# A minibinder against a Chitinophagaceae DinB-like domain-containing protein

The binder covered a mostly helical surface of the target, a DinB-like domain-containing protein from Chitinophagaceae. That surface included an aromatic stretch near the target's N-terminus, a histidine-rich site, and a charged patch of lysine, arginine and glutamate. The 67-residue binder met it with its second and third helices and its C-terminal loop.

Target sequence: MKQPYNLVYGDFYKHYVSLVQDKSVRKAIKKNTQDFLQLLDDIPASKIDYAYADGKWTIKQLVQHIIDAERVFSYRALRIARYDETHLAGFDENTWAERTDVSARGWKDMIREFRQLRKSNELMIDDFNIEQLNSTGTASNHPVSVAALCYIMAGHVQHHMNILKERYLSKK

Starting binder: QLDLNEVRKMDMDTTYALMLESRALFKKALADWKASGGSPAAEAILDIQRDNYMGVEDIYFAKFGFR

Each design added one binder mutation to the running best. All structures and effects on binding were predicted computationally, and none was measured.

## Helix 3 and the adjoining loop

Judged against the starting binder, M54D conferred diminished predicted binding. Binder Met54, in helix 3, had packed against target Tyr52 and Arg167. Aspartate formed salt bridges with target Lys56 and Arg167 but left Tyr52, while binder Asp58 lost its own bridge to Arg167. The new carboxylate may have competed with its neighbour while sacrificing useful packing.

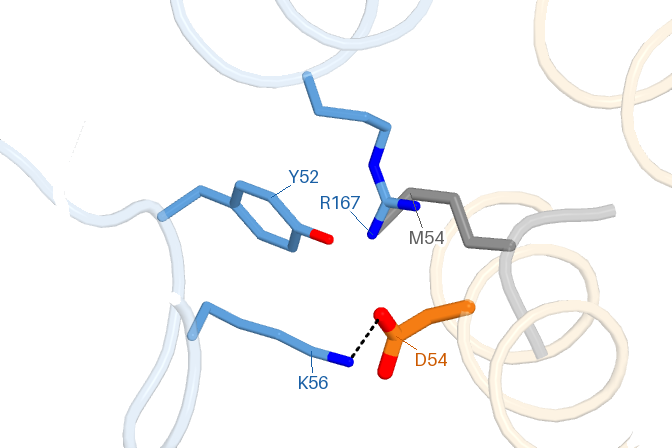
M54D beside target Tyr52, Lys56 and Arg167, with the old side chain gray, the new one orange and target residues blue. Here and below, any dashes link polar atoms that lie close in one sampled model; the discussion ignores those that don't recur across predictions.

M54Y was flagged for a large predicted affinity loss. Tyrosine kept contact with target Arg167 and hydrogen-bonded to the backbone of Glu166, but it too left Tyr52. Other binder contacts with target His15, Glu166 and Lys172 disappeared, suggesting that the rigid ring fitted less easily than flexible methionine.

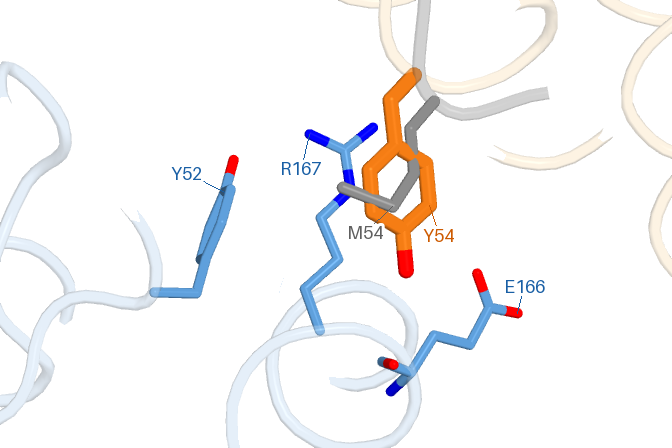
M54Y with target Tyr52, Glu166 and Arg167.

F61M weakened modelled binding. Binder Phe61, further along helix 3, had rested against target His15, Tyr16 and His159. Methionine reached both histidines but missed the tyrosine, so the broad aromatic face probably filled this site better.

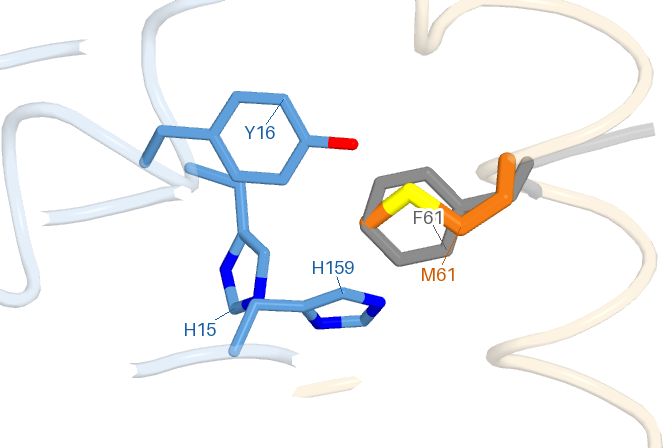
F61M with target His15, Tyr16 and His159.

The computed verdict on D58N was strongly detrimental. Binder Asp58, in helix 3, had formed salt bridges with target Lys56 and Arg167. With asparagine, the binder could not be placed reliably on the target. Because the amide is similar in size but neutral, the missing charge was the likely cause.

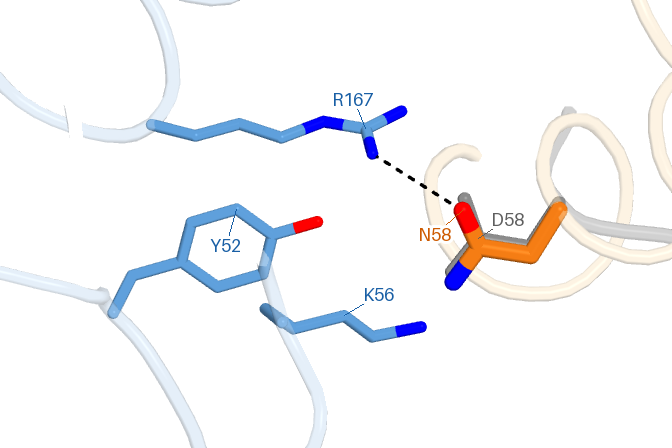
D58N with target Tyr52, Lys56 and Arg167.

The F66P design was predicted to bind less tightly than the running best. In the binder's loop, Phe66 had nestled among target Tyr13, His65, Ala69, Phe73, Phe91, Glu93 and His156, with a backbone hydrogen bond to target Tyr16. Proline lost that bond and lay against target Phe12, Tyr13 and His142. Its small ring and constrained backbone probably kept the loop from seating as before.

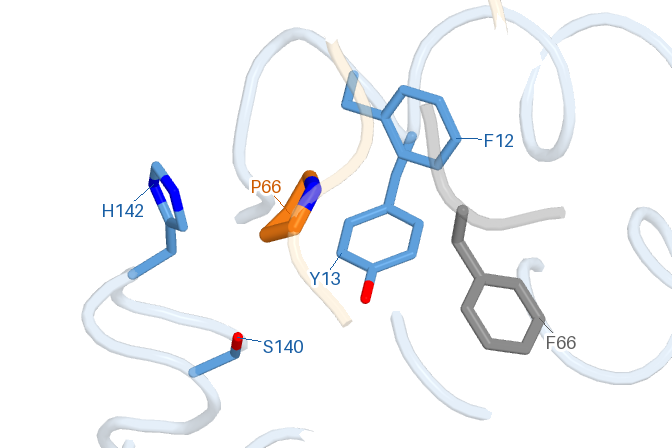
F66P with target Phe12, Tyr13, Ser140 and His142, the old binder laid onto the new pose.

For E57N, predicted binding deteriorated. Binder Glu57, in helix 3, had made a salt bridge with target Arg167, and asparagine replaced it with a hydrogen bond. The shorter, neutral side chain appeared to be a poorer partner for the arginine.

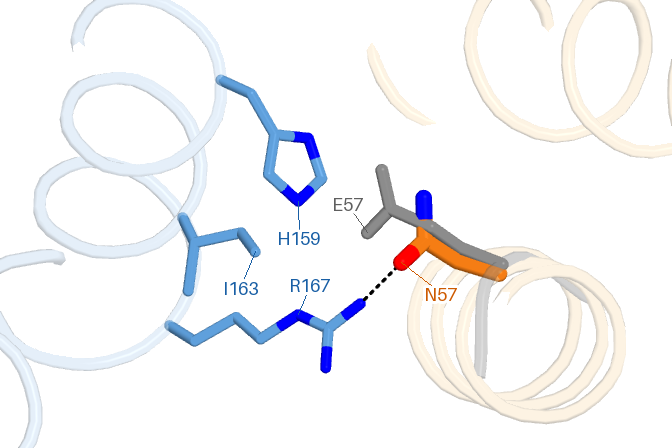
E57N with target His159, Ile163 and Arg167.

## Around the target's histidines

Compared with the running best, still the starting binder, Y16H conferred essentially no change in predicted binding. Binder Tyr16, in helix 2, had packed against target Lys14 and His15 and hydrogen-bonded to the latter. Histidine reproduced these contacts, suggesting that either polar ring could serve. The tyrosine was retained.

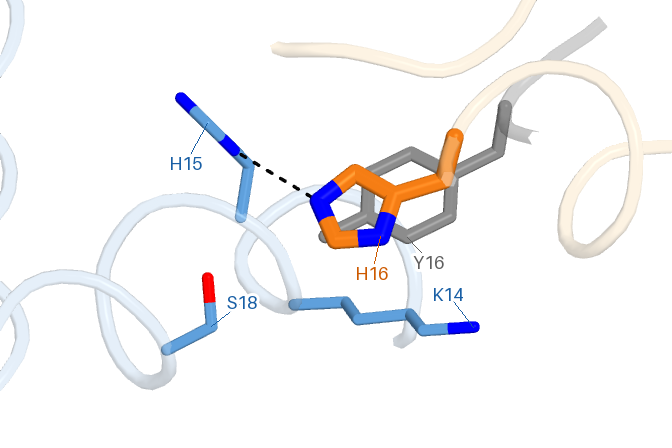
Binder Y16H with target Lys14, His15 and Ser18.

R67Y registered as about neutral for predicted affinity. The binder's terminal Arg67 had formed a salt bridge with target Glu93 and used its backbone to hydrogen-bond to target His65, Glu93, His156 and His160. Tyrosine kept those backbone bonds, added another to target Tyr16, and packed against target Trp57 and His160. These gains may have offset the lost bridge, and the mutation was not carried forward.

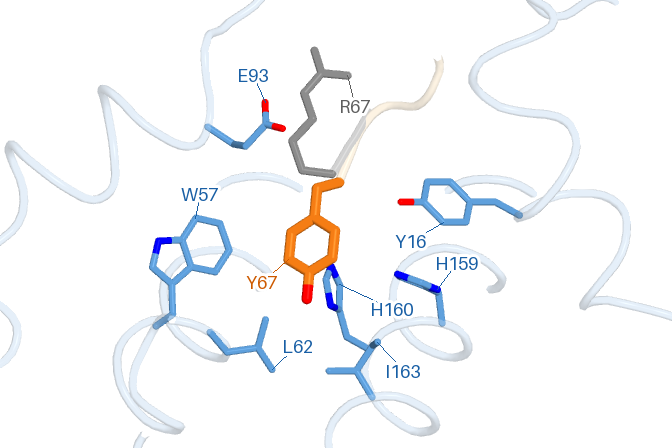
R67Y with target Tyr16, Trp57, Glu93 and His160 among the surrounding residues.

## The charged patch and the interface rim

R23E greatly weakened predicted binding. Binder Arg23, in helix 2, had paired with target Glu166, and the glutamate design had no dependable bound arrangement. Reversing the charge presumably turned an attraction into a repulsion.

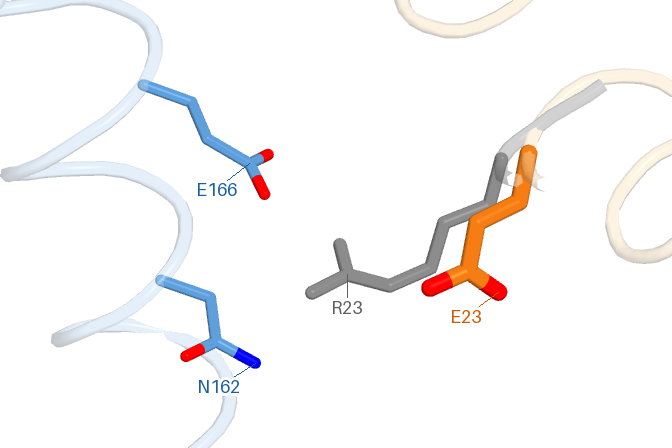
R23E with target Asn162 and Glu166.

L20Q was assessed as detrimental to modelled binding. Binder Leu20, in helix 2, only grazed target His15, and glutamine did the same. The contacts did not explain the loss.

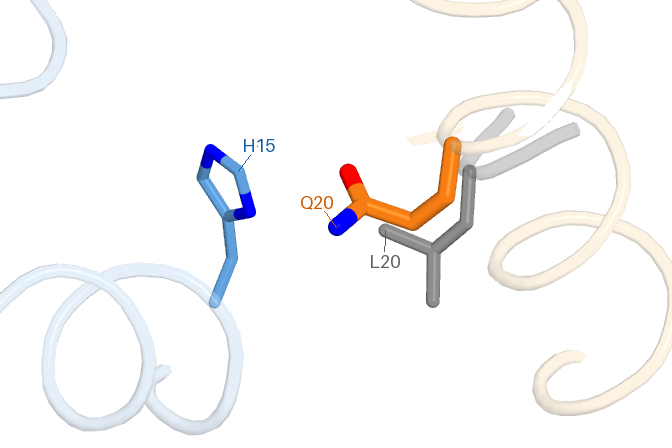
L20Q with target His15.

The L46F design was expected to bind about as tightly as the running best. Binder Leu46, in helix 3, had marginal contact with target Lys172, while phenylalanine made no consistent contact with the target. Little seemed to be at stake here, and leucine stayed.

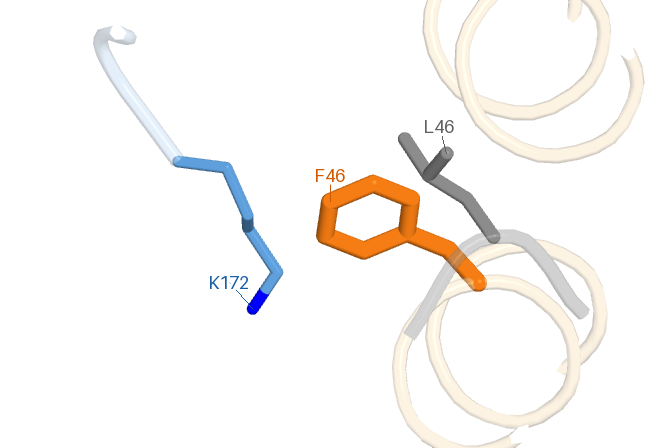
L46F with target Lys172.

For Y60G, computed binding deteriorated sharply. Binder Tyr60 only brushed target Asp11 and Lys14, yet the glycine design could not be positioned with confidence. Such light contacts hardly accounted for the result. Glycine may have destabilized helix 3 or removed packing within the binder.

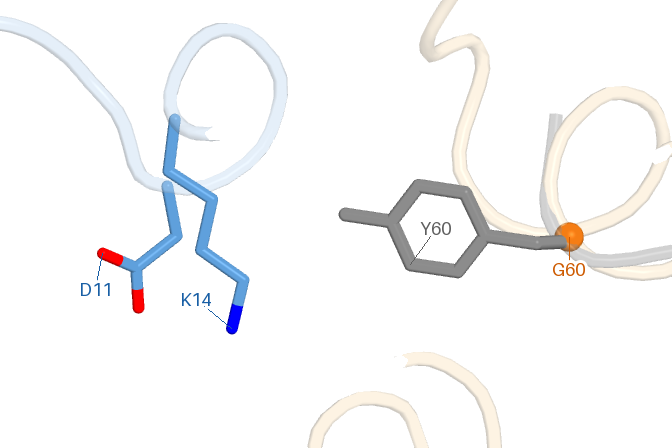
Y60G with target Asp11 and Lys14, the variant laid onto the earlier design's pose.

## The binder's C-terminal loop

Judged against the running best, R67K conferred improved predicted binding and was carried forward. Lysine kept the salt bridge with target Glu93, hydrogen-bonded to target Tyr16, and packed against that tyrosine and target His65, Phe73 and Phe91. The earlier backbone bonds gave way to one with target Arg76, and binder Phe66 shifted toward target Gly10 and Phe12. The slimmer cation apparently fitted among the aromatic rings as the loop rearranged.

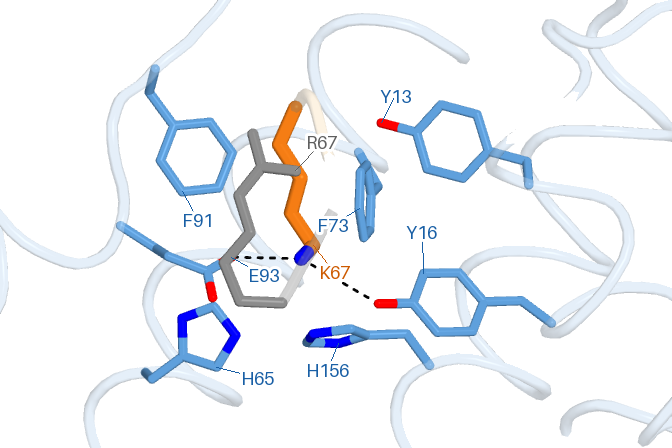
R67K with target Tyr16, His65, Phe73, Phe91 and Glu93, the old binder laid onto the new pose.

F66R was flagged for a predicted affinity gain and joined R67K in the running best. In the rearranged loop, binder Phe66 had touched target Gly10, Phe12, Tyr13 and His142. Arginine stayed against Phe12 and Tyr13, hydrogen-bonded to target Ser140, and moved its backbone hydrogen bond from target Tyr13 to Tyr16. Binder Lys67 also gained contacts with target Trp57 and Glu93. A long side chain with a polar tip may have suited this position by combining packing with hydrogen bonding.

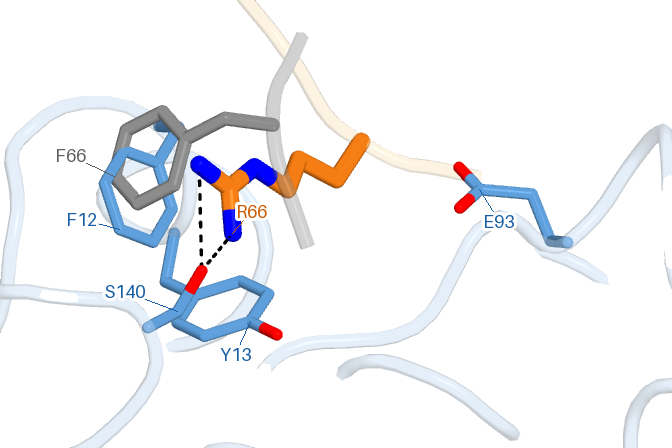
F66R with target Phe12, Tyr13, Glu93 and Ser140, the old binder laid onto the new pose.

## The helices facing target Glu166, Phe12 and His15

K27F strengthened predicted binding and was kept alongside both loop mutations. Binder Lys27, in helix 2, had originally bridged to target Glu166 but had no persistent target contact in the running best. Phenylalanine packed against Glu166, while binder Phe26 lost its contact there. The ring plausibly covered the glutamate's aliphatic portion well enough to outweigh a new approach between that acid and binder Glu57.

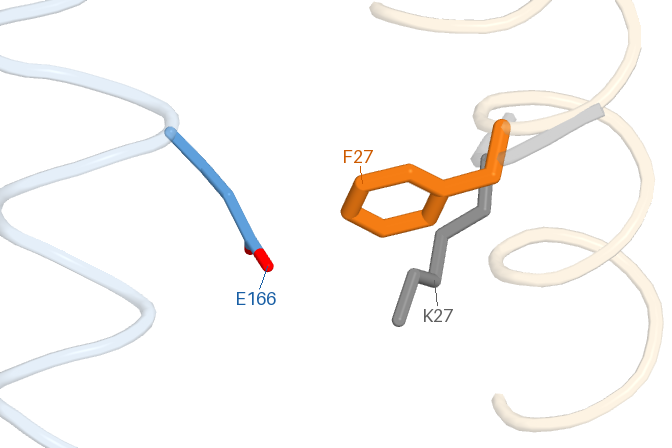
K27F with target Glu166.

The prediction for F64L was strongly detrimental. Binder Phe64, in helix 3, made only glancing contact with target Phe12, but the leucine design yielded no trustworthy placement. The contacts left this unexplained, although the ring may have supported the helix where it led into the loop.

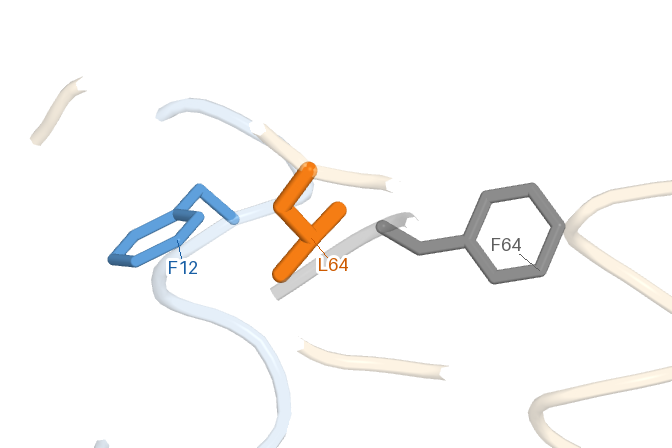
F64L with target Phe12.

The R23Q design was modelled as binding far less tightly than the running best. Glutamine lost the salt bridge to target Glu166 and found no stable partner, and binder Phe27 also came away from Glu166. New contacts around target Phe12 and Tyr13 did not compensate. Together with R23E, this suggested that position 23 needed arginine's positive charge and perhaps its reach.

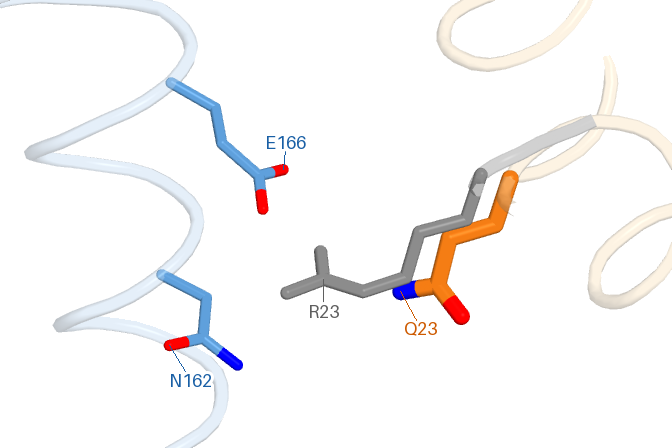
R23Q with target Asn162 and Glu166.

For L20F, predicted binding deteriorated greatly. Phenylalanine gave up the leucine's faint contact with target His15. Binder Tyr16 also lost its hydrogen bond to that histidine, and binder Arg66 left target Phe12. Since glutamine had also fared poorly, leucine's size and hydrophobicity may have supported the interface indirectly.

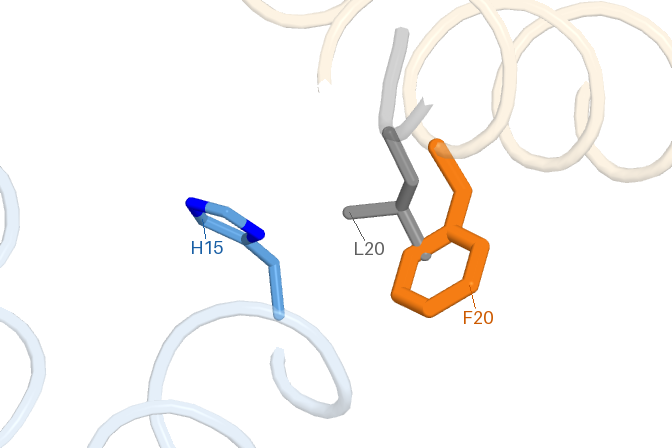
L20F with target His15.

Against the running best, Y16D conferred greatly diminished predicted binding. Aspartate remained against target Lys14 and formed a salt bridge with it, but lost the packing and hydrogen bond that binder Tyr16 had made with target His15. Histidine had preserved both at no evident cost, so engaging His15 seemed more valuable than adding a charge pair.

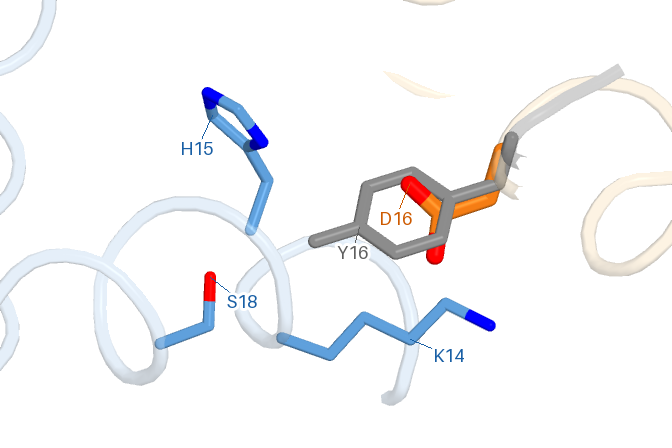
Binder Y16D with target Lys14, His15 and Ser18.

## The whole interface

The best design was K27F/F66R/R67K, with far better predicted binding than the starting binder.

Final binder: QLDLNEVRKMDMDTTYALMLESRALFFKALADWKASGGSPAAEAILDIQRDNYMGVEDIYFAKFGRK

Its interface was modelled with confidence, though the loop contacts varied between predictions. In the final structure, binder Arg66 and Lys67 retained only their packing against target Phe12 and His65, respectively, so their polar contacts were less certain.

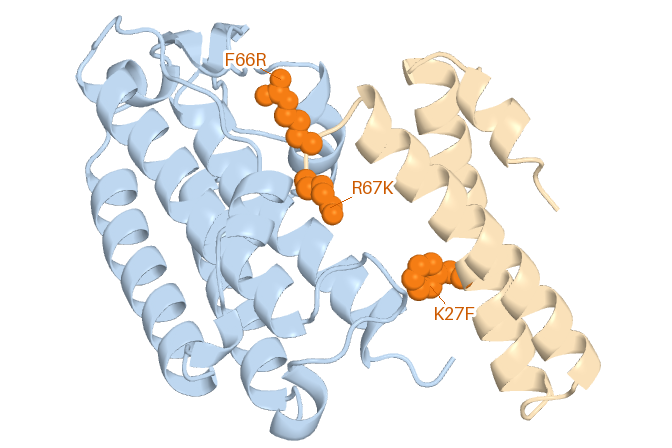
The final complex, with the target pale blue, the binder pale orange and the K27F/F66R/R67K side chains as orange spheres.

The predictions favored matched charges along the binder's helices: Arg23 opposite target Glu166, Glu57 opposite target Arg167, and Asp58 between target Lys56 and Arg167. For packing, they favored flexible Met54 against target Tyr52, aromatic Phe61 against target His15, Tyr16 and His159, and Phe27 against target Glu166. Binder position 16 did best with a polar ring, either tyrosine or histidine, that could engage target His15. In the loop, lysine was preferred at 67 and arginine at 66, the latter tested only with Lys67 present.

The predictions argued against neutralizing or reversing those paired charges, trading packing for an extra salt bridge at binder positions 16 or 54, and placing proline at 66. They also favored keeping binder Leu20, Tyr60 and Phe64, where every replacement tried was costly despite how little these residues touched the target.